The target, a putative bacterial DNA-binding protein, had the sequence: MPPSTVAALAQLGADLAVARLRRKESLKTWAKRMGISVPTLLRLEAGEPSVSLGVLATALWLIGRDQALATLATPKEDRGALELDVRQAEDLGRARVRATTRAKMKKAAMRQTQPEGEAGP

The starting binder, a nanobody, had the sequence: QVQLVESGGGLVQAGGSLRLSCAASGFTLSSYNMYWYRQAPGKEREWVAAIFSKVDGSEYADSVKGRFTISRDNAKNTVYLQMNSLKPEDTAVYYCYVYLDRRYWGQGTQVTVSA

This is the structural model for those sequences.
């Protein structure tokens, strides 16, 4: 996994532990509410990627943040896709310029090689 | 290089006390949740205690609650487990644990509690 993703999961896990502890919930009682084992909850709070998406979603639901999960990849806010679209438009523009230049050179070359066949009269 | 080194184990009579240390290198200990686990002969490794990176707080397995205290010294990059009122059933190899990009375990320190 990329280093920034590793750091993000660690932060998320630690924040979930804070959220649970601020609610004065033990690992035992919280795991029971989530329908999971204490070892699974320990892995979640450590940021371990082996925890299922369903477990993460349930933890977020318990703290009232499951709607945030639904919006993580909202298309209107995907700046990476916008940047990709701009790059593609620039690449297509350059390709059109190169093609136009090649066509102009080809026309010029063909005019210079035009044969001169004159038979008198 | 990430490394965890436990120390402070030994032989102690029931009712006695020991303090385990886990010296961490290669990462900043205070930025991560830190854990103690133990493994008794013929048993699965089990969680003992946790200390949290983002809140003053710790948590313990039911079997050790009230007898064990986890703490840390950020200046020394070290986590501790103070074990009081030890019982023969606390006999185990004790491991320090952290998850960063993968699971890191120390080599463990033996604690033996005689009746």
């Amino acid at each position: 996994m990329p280093p920034s993703t590793v750091a993000a999961l660690a932060q998320l896990g630690a924040d979930l532990a804070v959220a649970r502890l601020r609610r004065k919930e033990s690992l035992k009682t919280w795991a029971k509410r989530m329908g999971i084992s204490v070892p699974t909850l320990l892995r979640l709070e450590a940021g371990e990627p082996s925890v299922s998406l369903g477990v993460l979603a349930t933890a977020l639901w318990l703290i009232g943040r499951d709607q945030a999960l639904a919006t993580l990849a909202t298309p209107k806010e995907d700046r990476g896709a916008l940047e990709l679209d701009v790059r593609q438009a620039e690449d297509l523009g350059r390709a059109r310029v190169r093609a136009t230049t090649r066509a102009k050179m080809k026309k010029a070359a063909m005019r210079q090689t035009q044969p001169e066949g004159e038979a008198g009269p | 290089q990430v490394q965890l080194v436990e120390s402070g184990g030994g032989l102690v009579q029931a009712g006695g006390s020991l303090r385990l240390s886990c010296a961490a290198s290669g990462f900043t200990l205070s930025s991560y949740n830190m854990y103690w686990y133990r493994q008794a002969p013929g048993k699965e490794r089990e969680w003992v205690a946790a200390i949290f990176s983002k809140v003053d707080g710790s948590e313990y397995a039911d079997s050790v609650k009230g007898r064990f205290t986890i703490s840390r010294d950020n200046a020394k990059n070290t986590v501790y487990l103070q074990m009081n009122s030890l019982k023969p059933e606390d006999t185990a190899v004790y491991y320090c644990y952290v998850y960063l990009d993968r699971r890191y375990w120390g080599q463990g320190t033996q604690v033996t509690v005689s009746a």

The site combined helices and loops, with nonpolar target residues such as A14, V18, L21, L27 and L42 set among the charged D15, R20, K28 and E48. The nanobody met it with all three CDR loops and the framework residues W47 and D62. Numbering is sequential along each chain and follows no antibody scheme. All structures and binding outcomes here were predicted by computer, not measured.

The first variant swapped E to K at position 59, in CDR2, and Y to E at position 99, in CDR3. E59 had formed a salt bridge with target R20, rested against S26 and L27, and hydrogen-bonded to the L27 backbone. Y99 had lain along target G47, E48 and P49. Predicted binding was far weaker, and no reliable pose emerged. Each swap probably set like charges together, beside target R20 and E48 respectively.

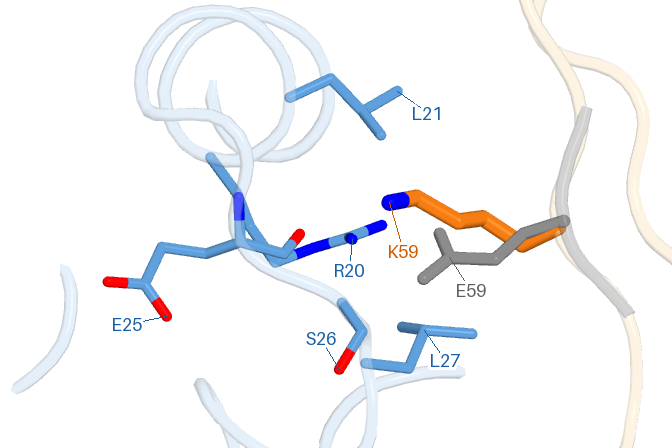
E to K at position 59, overlaid on the earlier pose near target R20 and L27, with the old side chain gray, the new orange and target residues blue. The close-ups each come from a single predicted structure, whose polar contacts are dashed; the description keeps to bonds found in a majority of the models.

Swapping E to S at position 59 and D to Q at position 101 replaced the partner of target R20 and a CDR3 residue that grazed target V6. This variant was predicted to bind far worse than the starting design. It could not be placed with confidence, but serine may have been too short to keep the glutamate's contacts.

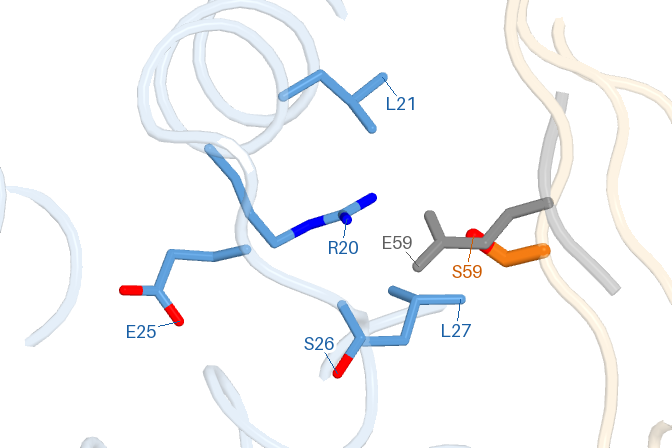
E to S at position 59, beside target R20, S26 and L27.

Two residues without lasting target contacts changed next: L to S at position 29, in CDR1, and S to T at position 58, in CDR2. Predicted binding was about the same, and neither swap was kept. The new side chains also stayed unengaged, which likely explained the tolerance.

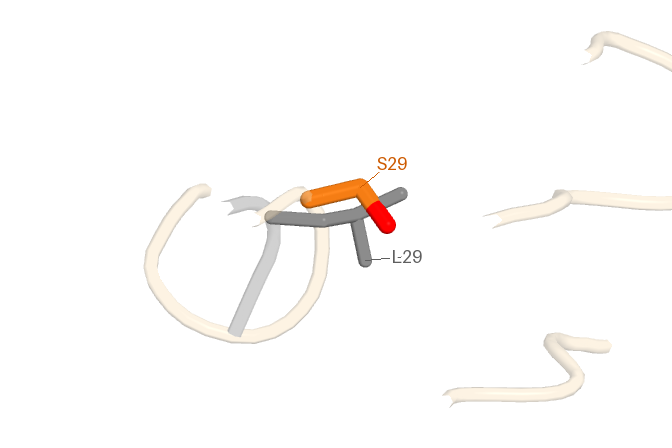
L to S at position 29, with no target residue close enough to draw.

In CDR3, L to F at position 100 and D to W at position 101 enlarged two residues that had only brushed target V6. The prediction hardly moved, so the starting design stood. W101 settled against target P3 and V6, while F100 found no steady partner. Extra contact at this edge brought no evident net benefit.

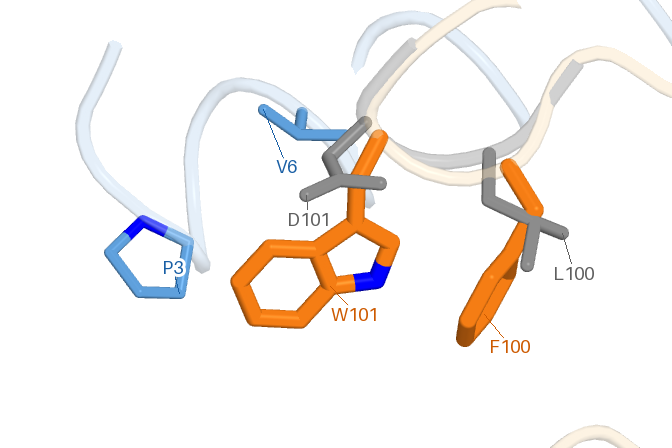
L to F at position 100 and D to W at position 101, near target P3 and V6.

K to L at position 54, in CDR2, accompanied E to D at position 59, opposite target R20. K54 had leaned on target A14 and V18 and paired its charge with D15. The variant was predicted to bind worse. L54 kept the packing without the salt bridge, while D59 held target R20 and L27 but left S26. The missing charge pair was one possible cause, though neither swap was isolated.

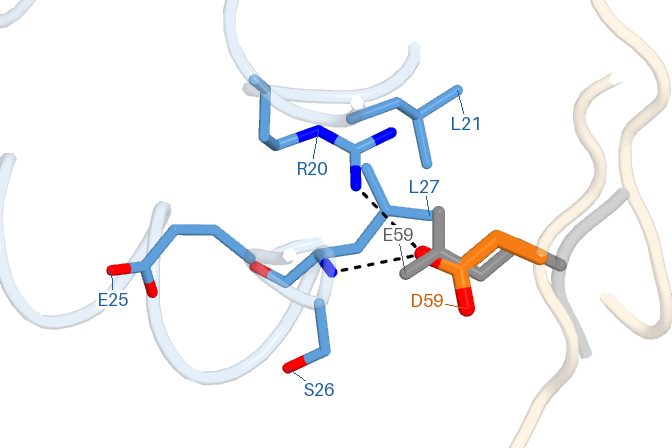
E to D at position 59, beside target R20, S26 and L27.

The same partners of target D15 and R20 were then swapped K to A at position 54 and E to I at position 59. Predicted binding fell far below that of the starting design, with no dependable pose. Nonpolar side chains presumably could replace neither the salt bridges nor the hydrogen bond to target L27.

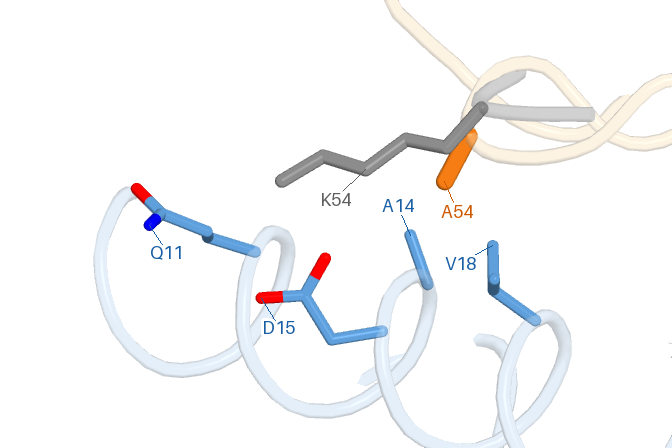
K to A at position 54, overlaid on the earlier pose near target A14, D15 and V18.

E to R at position 59 and Y to V at position 99 altered the residues facing target R20 and the G47 to P49 loop. Much weaker binding was predicted. The pose was uncertain, but arginine would be expected to repel target R20, and valine to cover less of the loop than a ring.

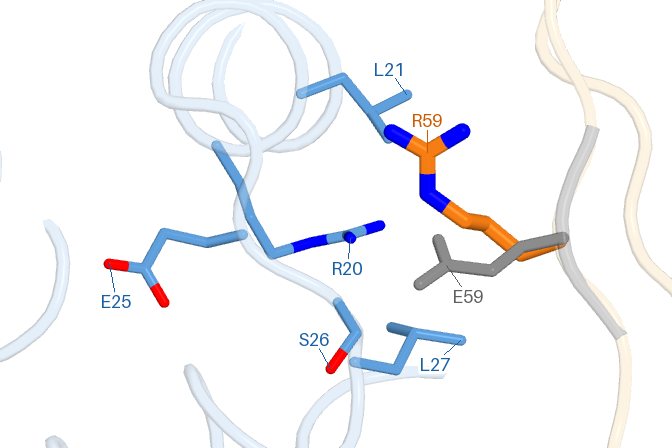
E to R at position 59, overlaid on the earlier pose near target R20 and L27.

Another variant combined F to W at position 52, in CDR2, with E to V at position 59. F52 had sat against target A17 and L21, and E59 against R20 and L27. This pair was predicted to bind far worse, and no clear arrangement formed. Losing the carboxylate could have sufficed, so the larger ring's effect remained unknown.

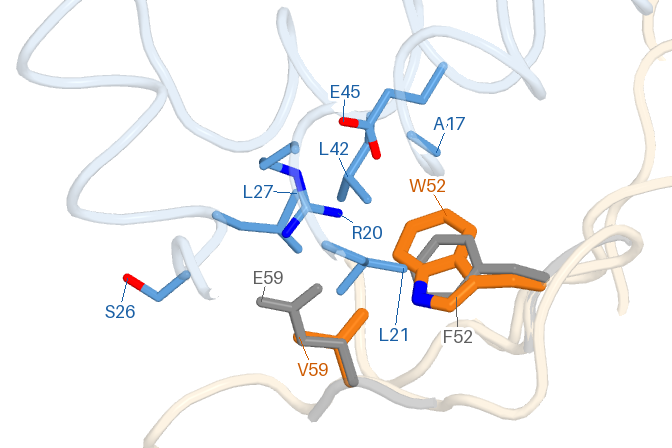
F to W at position 52 and E to V at position 59, among target A17, R20, L21 and L27.

Y to H at position 35, in CDR1, and Y to N at position 97, in CDR3, replaced tyrosines that had respectively covered target L42 and A46 and hydrogen-bonded to target E48. Predicted binding weakened sharply. H35 retained only target L42, and N97 had no stable contact, suggesting that the smaller side chains lacked reach.

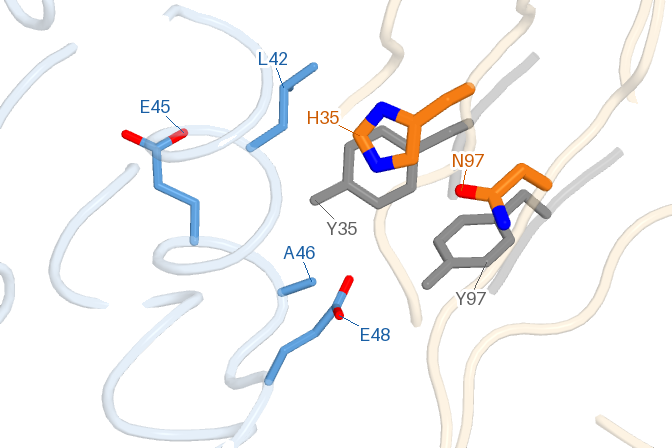
Y to H at position 35 and Y to N at position 97, near target L42, A46 and E48.

V to T at position 55, in CDR2, and Y to N at position 99 changed residues resting on target V18 and the G47 to P49 loop. The result was weaker predicted binding. T55 only skimmed target V18 and L21. N99 touched target E48 and hydrogen-bonded to the A46 and G47 backbone, and binder Y35 also bonded to A46. These new bonds apparently did not repay the lost packing.

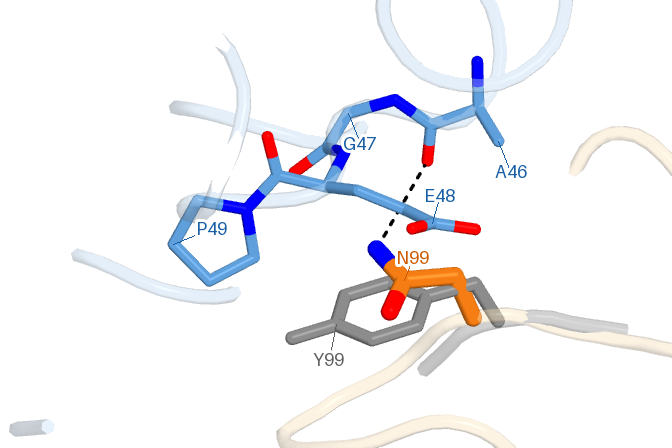
Y to N at position 99, beside target A46 to P49.

F to M at position 52 and Y to R at position 97 removed the ring on target A17 and L21 and the hydroxyl bonded to target E48. The variant was predicted to bind worse. R97 made a salt bridge with E48, but M52 touched its surroundings only lightly. A flexible chain may have filled that space less well than a flat ring.

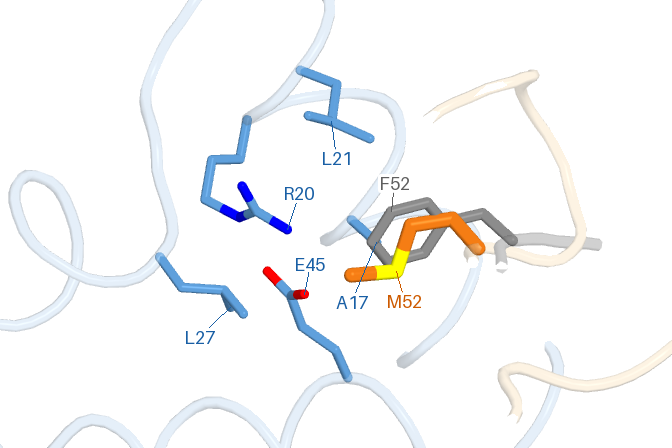
F to M at position 52, among target A17, L21 and L27.

S to I at position 53, in CDR2, came with R to S at position 103, in CDR3. S53 had grazed target A14, and R103 had paired with target E48 despite the nearby positive R43. Predicted binding was weaker. I53 packed against A14, while S103 scarcely reached E48, so the lost salt bridge probably outweighed any added packing or relieved repulsion.

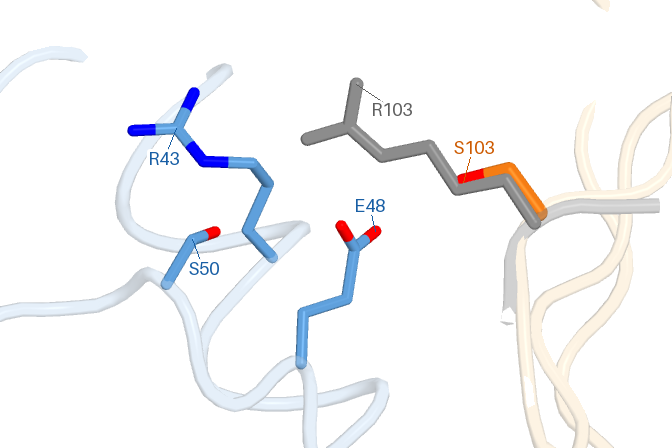
R to S at position 103, near target R43, E48 and S50.

K to I at position 54 and Y to W at position 99 replaced the partner of target D15 and the ring on target G47 to P49. Against the starting design, predicted binding was far weaker. I54 kept target A14 and V18 without the salt bridge, and W99 touched target A46 in place of G47. Either the lost charge or an ill-fitting ring could have contributed.

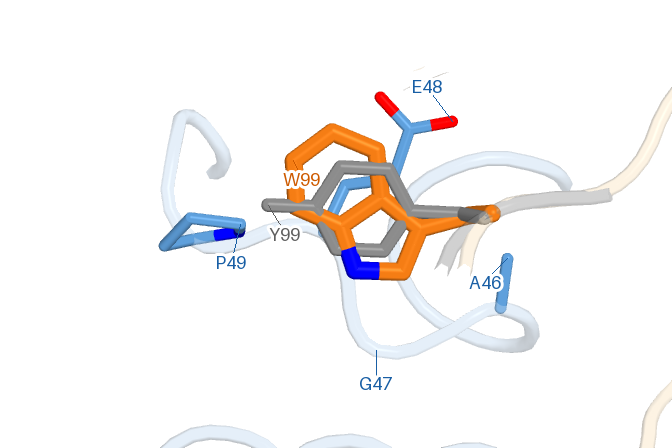
Y to W at position 99, beside target A46 to P49.

G to A at position 57, a CDR2 site without regular contact, was paired with Y to F at position 99, on the same target loop. This variant was predicted to bind better and became the best design so far. F99 kept target G47, E48 and P49, A57 just reached target L21, and binder E59 ceased packing against target S26. The tyrosine hydroxyl seemed dispensable, though the gain could belong to either swap.

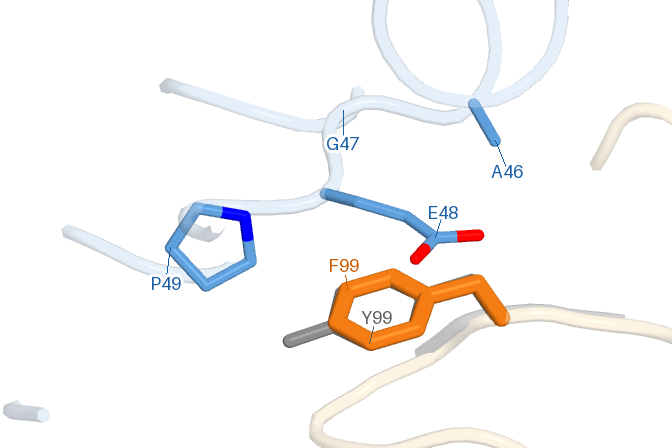
Y to F at position 99, beside target A46 to P49.

On that background came S to T at position 58 and E to D at position 59. S58 had no steady partner, whereas E59 held target R20 and L27. Predicted binding was stronger, and both swaps were carried forward. T58 stayed unengaged, and D59 lost the salt bridge but kept its packing and backbone bond at L27. Binder F52 now also packed against target L27, and A57 against target L21. The shorter acid may have let CDR2 sit closer, although it had earlier appeared alongside L54 in a variant with weaker predicted binding.

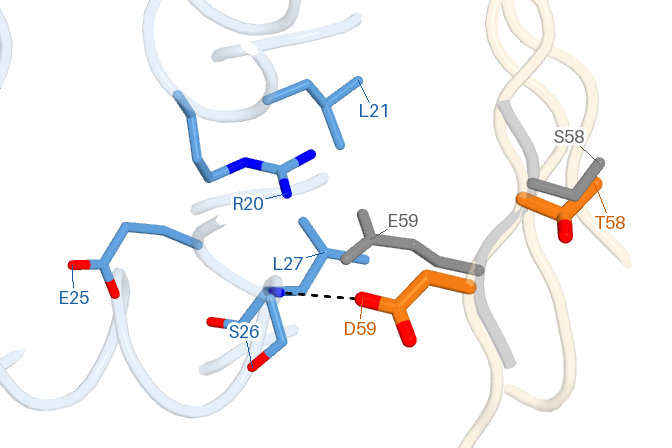
S to T at position 58 and E to D at position 59, with target R20 and L27.

V to T at position 55 was then combined with D to G at position 101. V55 had by now covered target V18 and L21, while D101 brushed target V6. The variant was predicted to bind worse than the best design so far. T55 kept only V18, and G101 still grazed V6. Despite new contacts elsewhere, binder Y35 lost a backbone bond to target L42, and binder W47 and F52 left target V38 and L27 respectively. These losses may have been decisive.

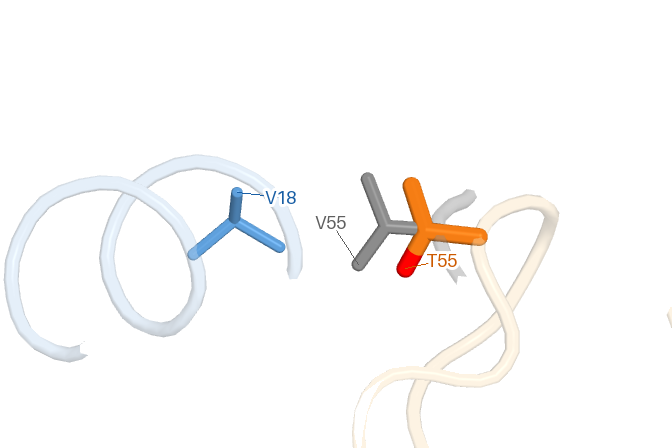
V to T at position 55, near target V18, with the old binder overlaid on the new pose.

S to M at position 53 joined V to T at position 55, replacing a light touch on target A14 and packing on target V18 and L21. Stronger binding was predicted, making this the best design so far. M53 lay against A14, T55 kept L21, and binder F52 gained target E45. Since T55 had appeared in two less favored variants, methionine's added packing was the likelier contributor, but it was never tested alone.

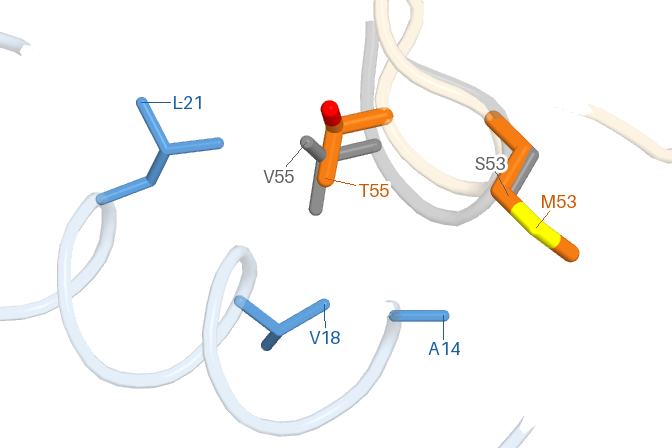
S to M at position 53 and V to T at position 55, near target A14, V18 and L21.

K to D at position 54 reversed the charge paired with target D15, and D to Y at position 101 enlarged the residue skimming target V6. Predicted binding was essentially unchanged, and the swaps were not kept. D54 sat near the like-charged D15, and Y101 still hardly met V6. Binder Y32 and N33 gained target A10, while binder Y35 traded its contacts with target L42 for a bond to A46. The contacts did not clearly explain this tolerance.

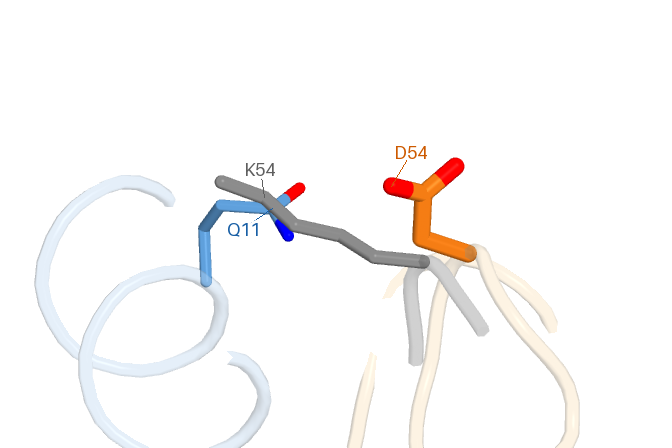
K to D at position 54, near target Q11, with the old binder overlaid on the new pose.

Y to K at position 35 came with T to V at position 55. Y35 had covered target L42 and A46 and bonded to the L42 backbone, and T55 had rested on target L21. The variant was predicted to bind far worse. K35 kept the bond without the packing, and V55 met target V18. The pose shifted, with binder W47 losing target V38 and binder F52 losing target L27 and E45, despite gains elsewhere. Valine had served earlier designs, so the missing ring was the more probable cause.

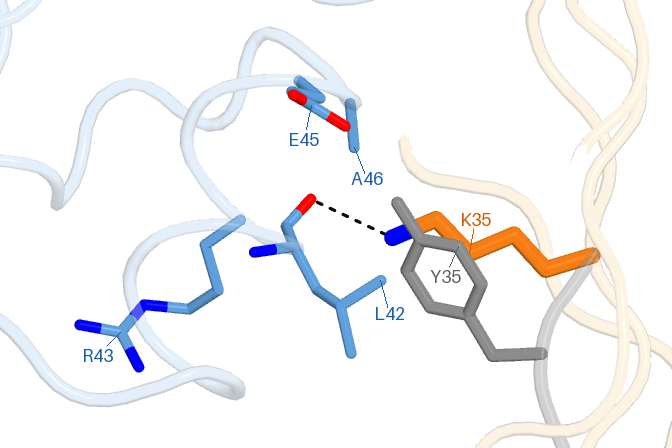
Y to K at position 35, beside target L42 and A46.

The best design overall, predicted to bind far better than the start, carried M53, T55, A57, T58, D59 and F99: QVQLVESGGGLVQAGGSLRLSCAASGFTLSSYNMYWYRQAPGKEREWVAAIFMKTDATDYADSVKGRFTISRDNAKNTVYLQMNSLKPEDTAVYYCYVFLDRRYWGQGTQVTVSA

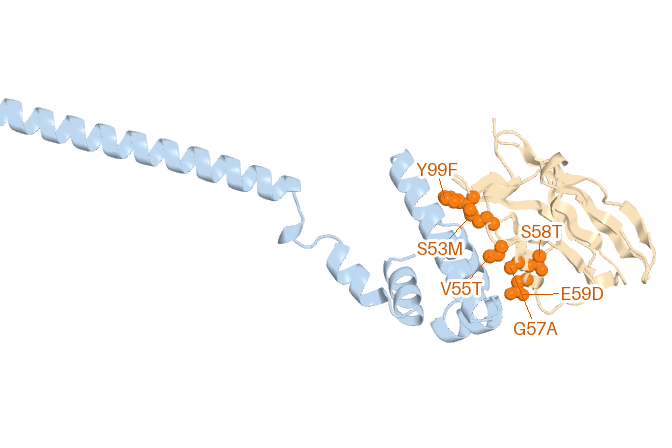
The final complex, with the target pale blue, the binder pale orange and side chains that differ from the start as orange spheres.

Against this target, the predictions favored an aromatic core: binder Y35 on target L42 and A46, W47 (never varied) on target L27, V38 and L42, F52 on target A17, L27 and E45, and F99 on target G47 to P49. Beside it, they favored a long nonpolar side chain at binder position 53, against target A14, and small ones at 55 and 57, against target L21. Because swaps came in pairs, these individual preferences remained inferences.

Among polar contacts, the predictions most consistently favored an acid at binder position 59, whose bond to the target L27 backbone seemed to matter more than pairing with R20. The favored design also kept binder Y97 and R103 on target E48, N33 on the target E45 backbone and D62 on target K28. Binder K54 suited target D15 but was not indispensable. The predictions argued against basic or neutral residues at 59, against tryptophan or nonaromatic residues at 99, and against giving up well-seated rings even when new polar contacts formed.